# A nanobody against a microsporidian V-type ATPase F subunit

The target is the F subunit of the V-type ATPase from Microsporidia.

Target sequence: MKERTLVGLIADEGMVKGFQMTGLVFDKKNPNFHMVTPTTSDEQLEQLFEELVVRPDIAIVFVGDFVAERIKTSMGRWRALVPTVLAIPTKTGCH

Starting nanobody, numbered sequentially along the chain: DVQLVESGGGLVQPGGSLRLSCAASGDVFRILAMGWYRQAPGKQRELVATITRRGYAYYADSVKGRFTISRDNAKNTVYLQMNSLRPEDTAVYYCNAKATGSGRGIVDYWGQGTLVTVSS

Backbone model:
Amino acid sequence: MKERTLVGLIADEGMVKGFQMTGLVFDKKNPNFHMVTPTTSDEQLEQLFEELVVRPDIAIVFVGDFVAERIKTSMGRWRALVPTVLAIPTKTGCH
Amino acid sequence: DVQLVESGGGLVQPGGSLRLSCAASGDVFRILAMGWYRQAPGKQRELVATITRRGYAYYADSVKGRFTISRDNAKNTVYLQMNSLRPEDTAVYYCNAKATGSGRGIVDYWGQGTLVTVSS
Repeated sequence: MKERTLVGLIADEGMVKGFQMTGLVFDKKNPNFHMVTPTTSDEQLEQLFEELVVRPDIAIVFVGDFVAERIKTSMGRWRALVPTVLAIPTKTGCH
Repeated sequence: DVQLVESGGGLVQPGGSLRLSCAASGDVFRILAMGWYRQAPGKQRELVATITRRGYAYYADSVKGRFTISRDNAKNTVYLQMNSLRPEDTAVYYCNAKATGSGRGIVDYWGQGTLVTVSS
């Protein structure tokens, strides 16, 4: 792996489908885009986040705002420059 | 804390094989990924291979098809099978563990390094 070229995503259906329409690379064998719902447990959300941030092929991880709130401890602990972790607004979130 | 103990380095002919091992101990429940980096004299340390908690492996392009990383979760040990070795693979190989830290995101732990020499 020479460089970080992928985008990671944990968000609701609308956001995931929106990102897929941009033509960003999607890895079917080791998915970099994760569609989640309000019923997805905090533990599952945490595990998805942890898997993405340790990947050497990911440059940026986008986290839907409703997800970011539920895993805010893990996101608050993330201090590395790469991958960059950003919360983004979604229809599922309150804003 | 996490401790990493490496073994398996040595001198080998071009085209030969070596298997590196790295056993983790201590707070192993914090480990999210383990892997191997290498550093040749005068060069920057570079990623060779990494394997995540779920078992997904990632390789540097220079070693794809020749090296295989694997993990024994019960023993908290990772292995690097190195086949078809070349003089360019000569380096000190370091085991790495990426783990959750106390309020500081991901913490890197490193082993002592094991020398691999591929003599032409």

Every structure and outcome here comes from computational prediction, with no laboratory measurement.

## The CDR3 edge and the CDR2 face

The Arg104Lys variant is predicted to keep the binding strength of the running best, here the starting nanobody. Both side chains at this CDR3 position are positive and only graze target Arg77. The mutation is not kept.

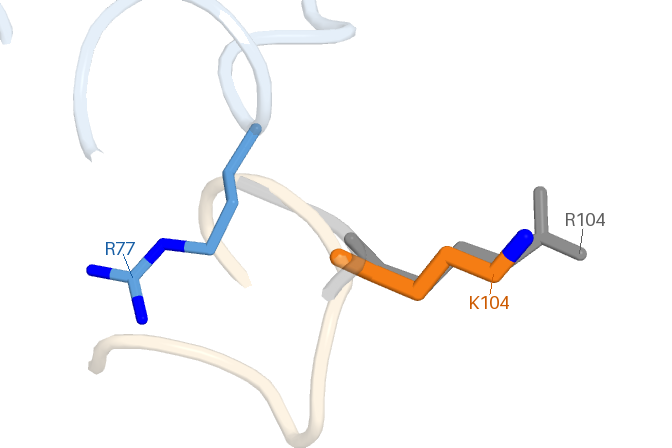
Arg104Lys near target Arg77, with the old side chain gray, the new one orange and the target blue. Throughout, dashed lines are the polar contacts of just the one model drawn; a bond that most other predictions lack is treated as absent in the text.

With Arg53Ile and Tyr58Arg in CDR2, predicted affinity falls sharply. Binder Arg53 forms a salt bridge with target Glu50, while binder Tyr58 hydrogen-bonds to target Asn30 and Arg55 and lies against target Arg55, Pro56 and Asp57. The variant has no reliable binding pose, and either mutation could be responsible.

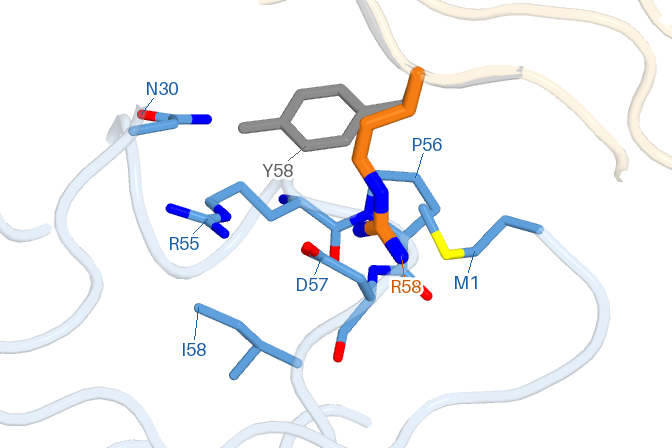
Tyr58Arg laid onto the earlier pose, near target Asn30, Arg55, Pro56 and Asp57.

Thr50Ser with Tyr59Lys, also in CDR2, leaves predicted binding about the same. Serine lacks threonine's methyl group and only brushes target Pro56. Position 59 loses its backbone hydrogen bond to target Met1, and binder Tyr58 lets go of target Arg55. Neither mutation is kept.

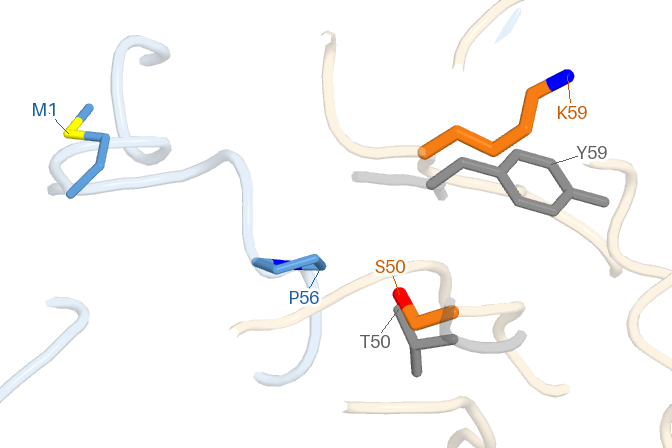
Thr50Ser and Tyr59Lys with target Met1 and Pro56.

With Tyr59Arg alone, affinity will probably stay put. The same contacts with target Met1 and Arg55 disappear, again at no evident cost, which suggests that they are dispensable. Tyr59 remains.

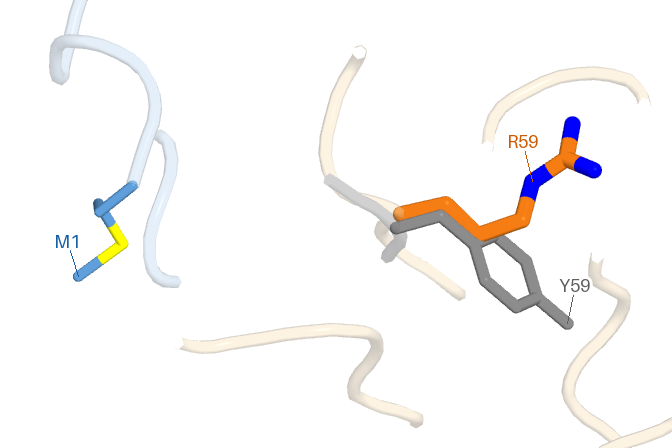
Tyr59Arg beside target Met1.

When Arg53Asn, Tyr58Gln and Gly103Ala are applied, binding should weaken greatly. No credible pose emerges. CDR3's Gly103 only skims target Arg77, so the likelier causes are the loss of the charge facing target Glu50 and of the ring covering target Pro56, though their effects cannot be separated.

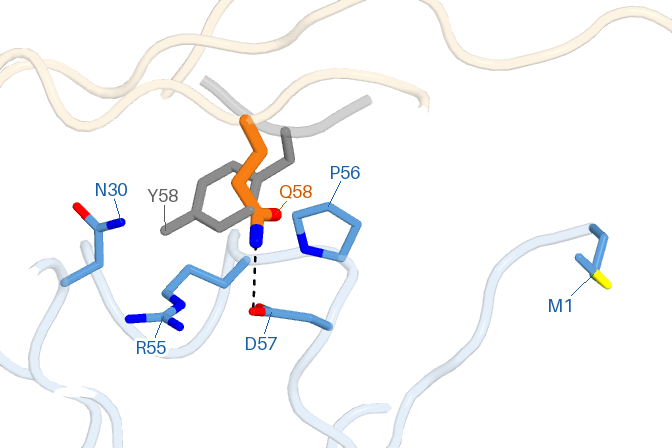
Tyr58Gln among target Asn30, Arg55, Pro56 and Asp57.

## CDR1 and the loops facing the target helices

The Phe29Ser variant is expected to bind about as strongly as the running best. Neither residue at this CDR1 position makes a stable contact with the target, which probably explains the tolerance. The mutation is set aside.

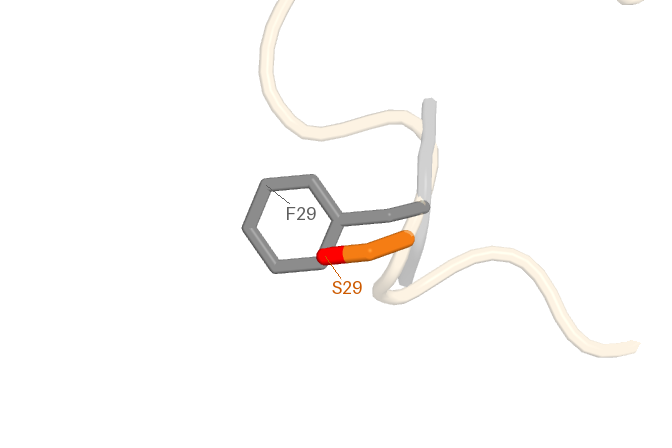
Phe29Ser, with no target residue close enough to draw.

Predicted affinity drops steeply with Thr52Lys and Tyr56Leu in CDR2. Binder Thr52 nestles against target Glu51 and hydrogen-bonds to it, while binder Tyr56 rests on target Asn30. With both replaced, the nanobody cannot be placed confidently.

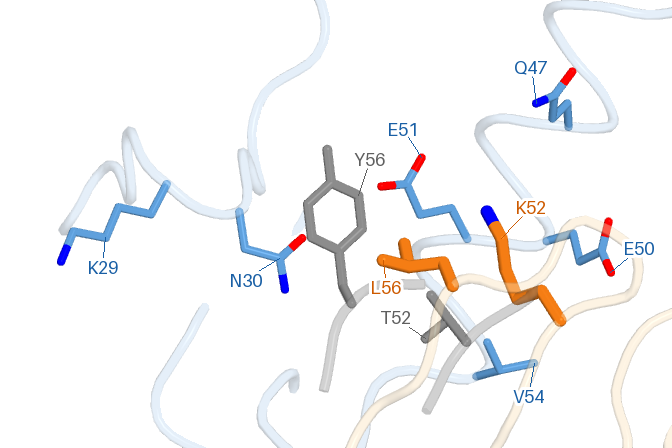
Thr52Lys and Tyr56Leu near target Asn30, Glu51 and Val54.

Lys98His, in CDR3, impairs predicted binding. Lysine touches target Val54 only lightly, and histidine makes no lasting contact. So small a change in contacts does not explain the loss.

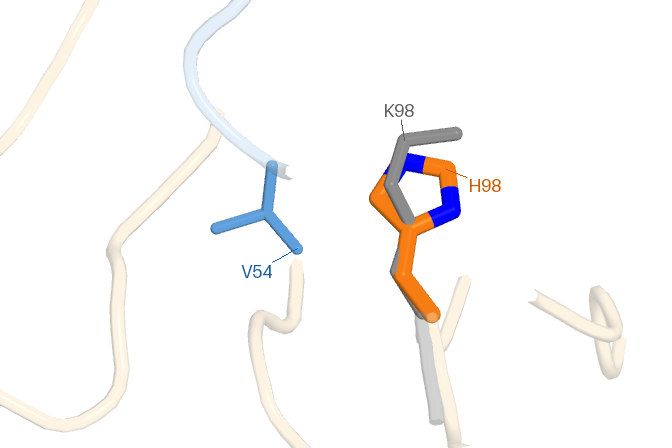
Lys98His near target Val54.

With Gly103Leu and Gly105Asn in CDR3, affinity is likely to hold steady. Leu103 gives up glycine's faint contact with target Arg77. Asn105 retains the backbone hydrogen bond to that residue, adds hydrogen bonds to the backbone of target Arg77 and Trp78, and packs along target Arg77 to Arg79. The extra contacts bring no net gain, and the pair is not kept.

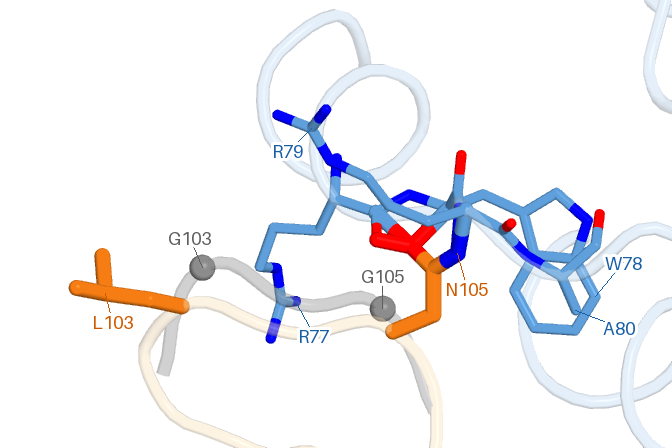
Gly103Leu and Gly105Asn beside target Arg77, Trp78 and Arg79.

When Thr52Lys is applied alone, binding should weaken drastically. The pose is again uncertain, so this mutation is enough to account for the result with Tyr56Leu. Lysine might seem a natural partner for target Glu51, but it is probably too long for the space where threonine sits and hydrogen-bonds.

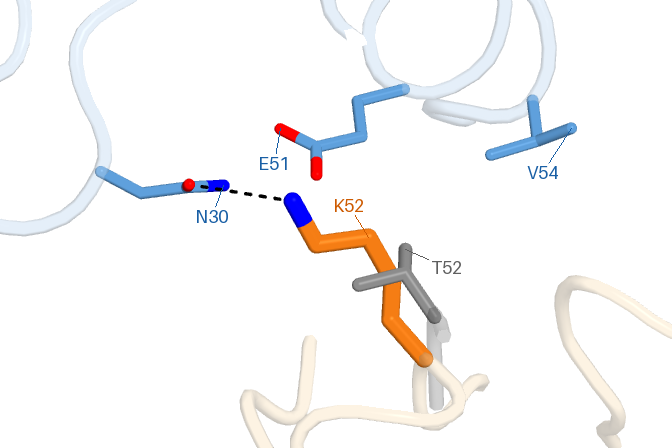
Thr52Lys with target Asn30, Glu51 and Val54.

## CDR2 between the target's helix and loops

The Tyr58Phe, Thr100Met variant gains predicted strength over the running best. Phenylalanine gives up tyrosine's hydrogen bonds but packs against target Asn30, Arg55, Pro56 and Asp57. In CDR3, Met100 merely grazes target Glu50, as threonine does, while binder Thr52 loses its packing against target Glu51. The hydroxyl at position 58 thus seems unnecessary, although neither mutation can claim the gain alone. Both are carried forward.

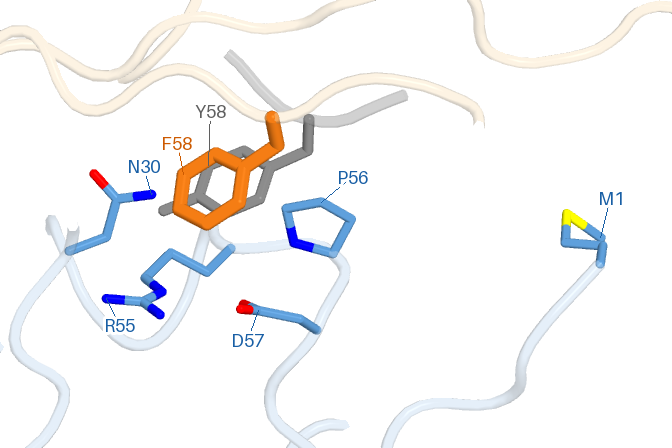
Tyr58Phe against target Asn30, Arg55, Pro56 and Asp57.

Predicted affinity increases with Tyr56Asn, Ala57Val and Arg104Asn. Binder Tyr56 lies on target Asn30 and Pro31, whereas asparagine keeps the first contact and hydrogen-bonds to target Glu51. Position 57 loses a backbone hydrogen bond to target Asn30, and Asn104 removes a positive charge close to target Arg79. Binder Thr52 packs against target Glu51 again, while binder Arg53 and Arg54 lose backbone hydrogen bonds to it. The new side-chain bond and reduced repulsion are both plausible contributors. All three mutations join the running best.

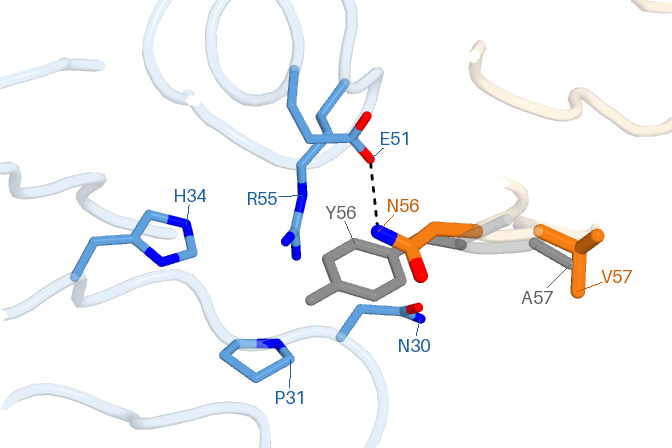
Tyr56Asn and Ala57Val near target Asn30, Pro31 and Glu51.

Combining Leu32Ile, Arg54Leu and Tyr59Val impairs predicted binding. In CDR1, Ile32 covers target Glu50 and Val54 as leucine does. In CDR2, Leu54 stays against target Glu51 and adds a backbone hydrogen bond, but Val59 loses hold of target Met1. Binder Lys98 gains packing on target Val54, while binder Thr50 loosens from target Pro56, and binder Phe58 from target Asn30 and Arg55. This loosening may explain the decline, but it cannot be traced to one mutation.

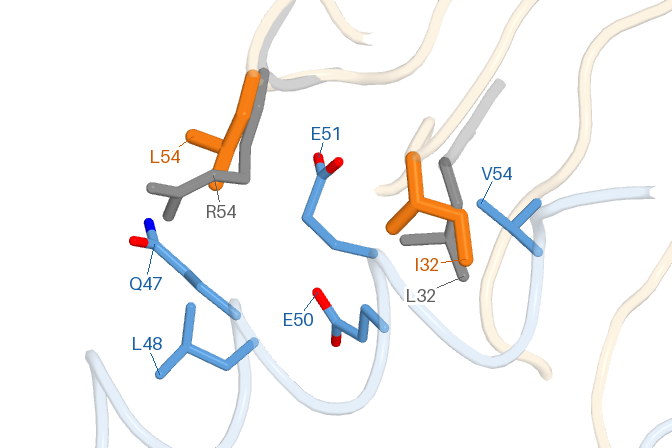
Leu32Ile and Arg54Leu near target Glu50, Glu51 and Val54.

With Ala33Asp, Arg53Leu and Phe58Trp, affinity will probably fall a long way. No dependable pose is found, and each mutation offers a possible reason. Aspartate puts a charge where CDR1's Ala33 meets the nonpolar target Val54, leucine cannot form a salt bridge with target Glu50, and tryptophan may crowd the target loop around Pro56.

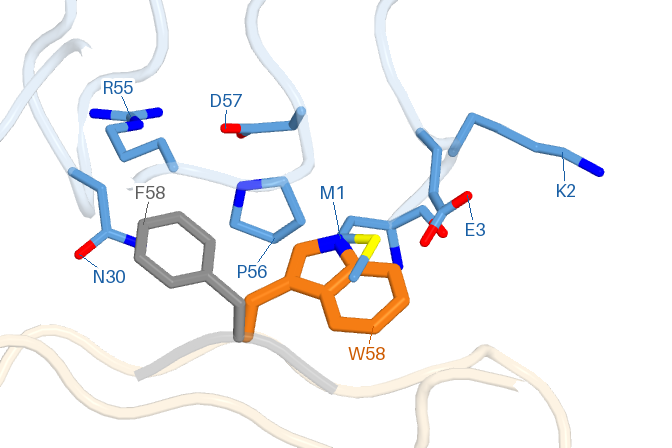
Phe58Trp laid onto the earlier pose, near target Met1, Asn30 and Arg55 to Asp57.

When Thr52Asn, Asn56Thr and Asn104Glu are applied, binding should weaken. Positions 52 and 56 both lose their hydrogen bonds to target Glu51, and Glu104 only brushes target Arg77 and Arg79 despite its opposite charge. Binder Thr50 and Ile106 also lose packing, on target Pro56 and Val54 respectively. The gains apparently cannot compensate: binder Arg54 forms a salt bridge with target Glu51, binder Lys98 packs against target Val54, and binder Gly105 makes a backbone hydrogen bond to target Arg77.

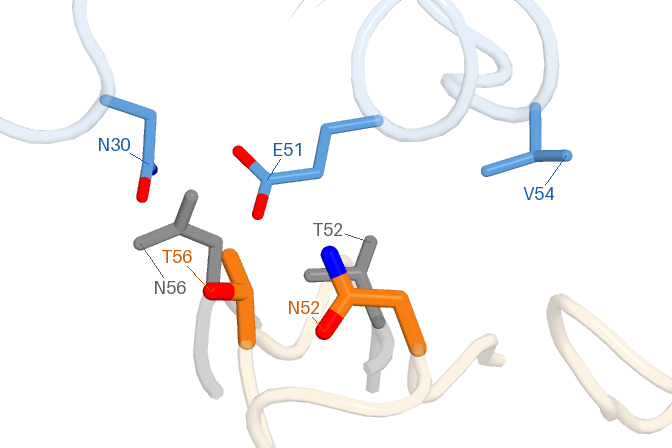
Thr52Asn and Asn56Thr with target Asn30, Glu51 and Val54.

The Arg54Ala variant is predicted to bind more strongly than the running best. Alanine still packs against target Glu51 and adds a backbone hydrogen bond to it, although binder Asn56 loses its packing on target Asn30. A small side chain may let the CDR2 turn settle against the helix. Leucine makes the same bond in a design that fares worse, so the bond alone does not ensure a gain. Ala54 is carried forward.

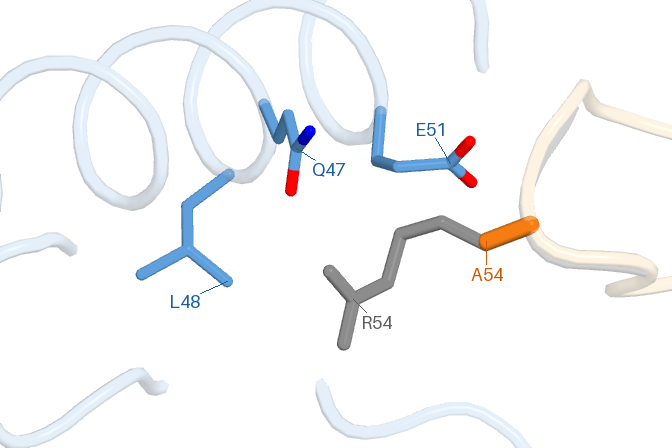
Arg54Ala beside target Gln47, Leu48 and Glu51.

Predicted affinity is maintained with Val57Ile and Ser102Ala. Isoleucine, like valine, just reaches target Asn30, and CDR3's Ala102 gains a backbone hydrogen bond to target Arg77 without evident benefit. Neither is kept.

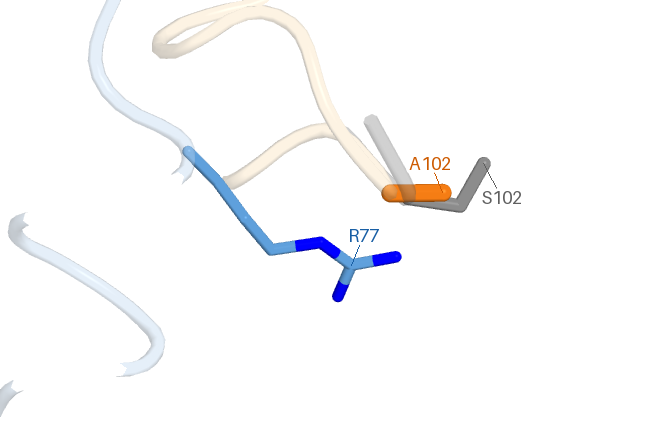
Ser102Ala near target Arg77.

## What this target wants from a binder

The best design carries Arg54Ala, Tyr56Asn, Ala57Val, Tyr58Phe, Thr100Met and Arg104Asn. It has a confidently modelled interface and is predicted to bind far better than the starting nanobody.

Final sequence: DVQLVESGGGLVQPGGSLRLSCAASGDVFRILAMGWYRQAPGKQRELVATITRAGNVFYADSVKGRFTISRDNAKNTVYLQMNSLRPEDTAVYYCNAKAMGSGNGIVDYWGQGTLVTVSS

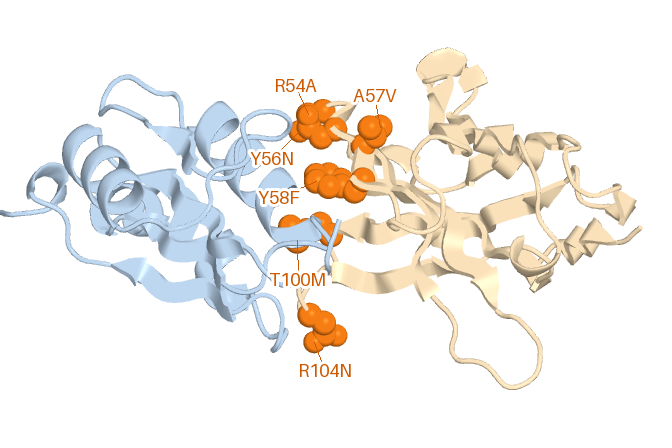
The final complex, with the target pale blue, the binder pale orange and the mutated side chains as orange spheres.

The predictions favor a CDR2 fitted closely to the target's acidic helix. Target Glu51 takes hydrogen bonds from the compact polar side chains of binder Thr52 and Asn56, and from the backbone at binder positions 53 and 54, where Ala54 is preferred to arginine. Binder Arg53 supplies the positive charge for target Glu50 and appears worth keeping, although it is never mutated alone.

Nonpolar packing surrounds these bonds. Binder Leu32, Ala33 and Ile106 cover target Val54, with Ile106 also reaching target Trp78. Binder Leu47, Thr50 and Phe58 meet target Pro56, and position 58 seems best served by a single aromatic ring. At the rim, framework Asp61 pairs with target Lys2.

The predictions argue against lysine at binder position 52 and histidine at 98. Less certainly, they disfavor replacing Arg53 together with the ring at 58, charging position 33, or keeping a positive residue at 104 near target Arg79. Extra CDR3 contacts around target Arg77 offer no predicted advantage in these designs.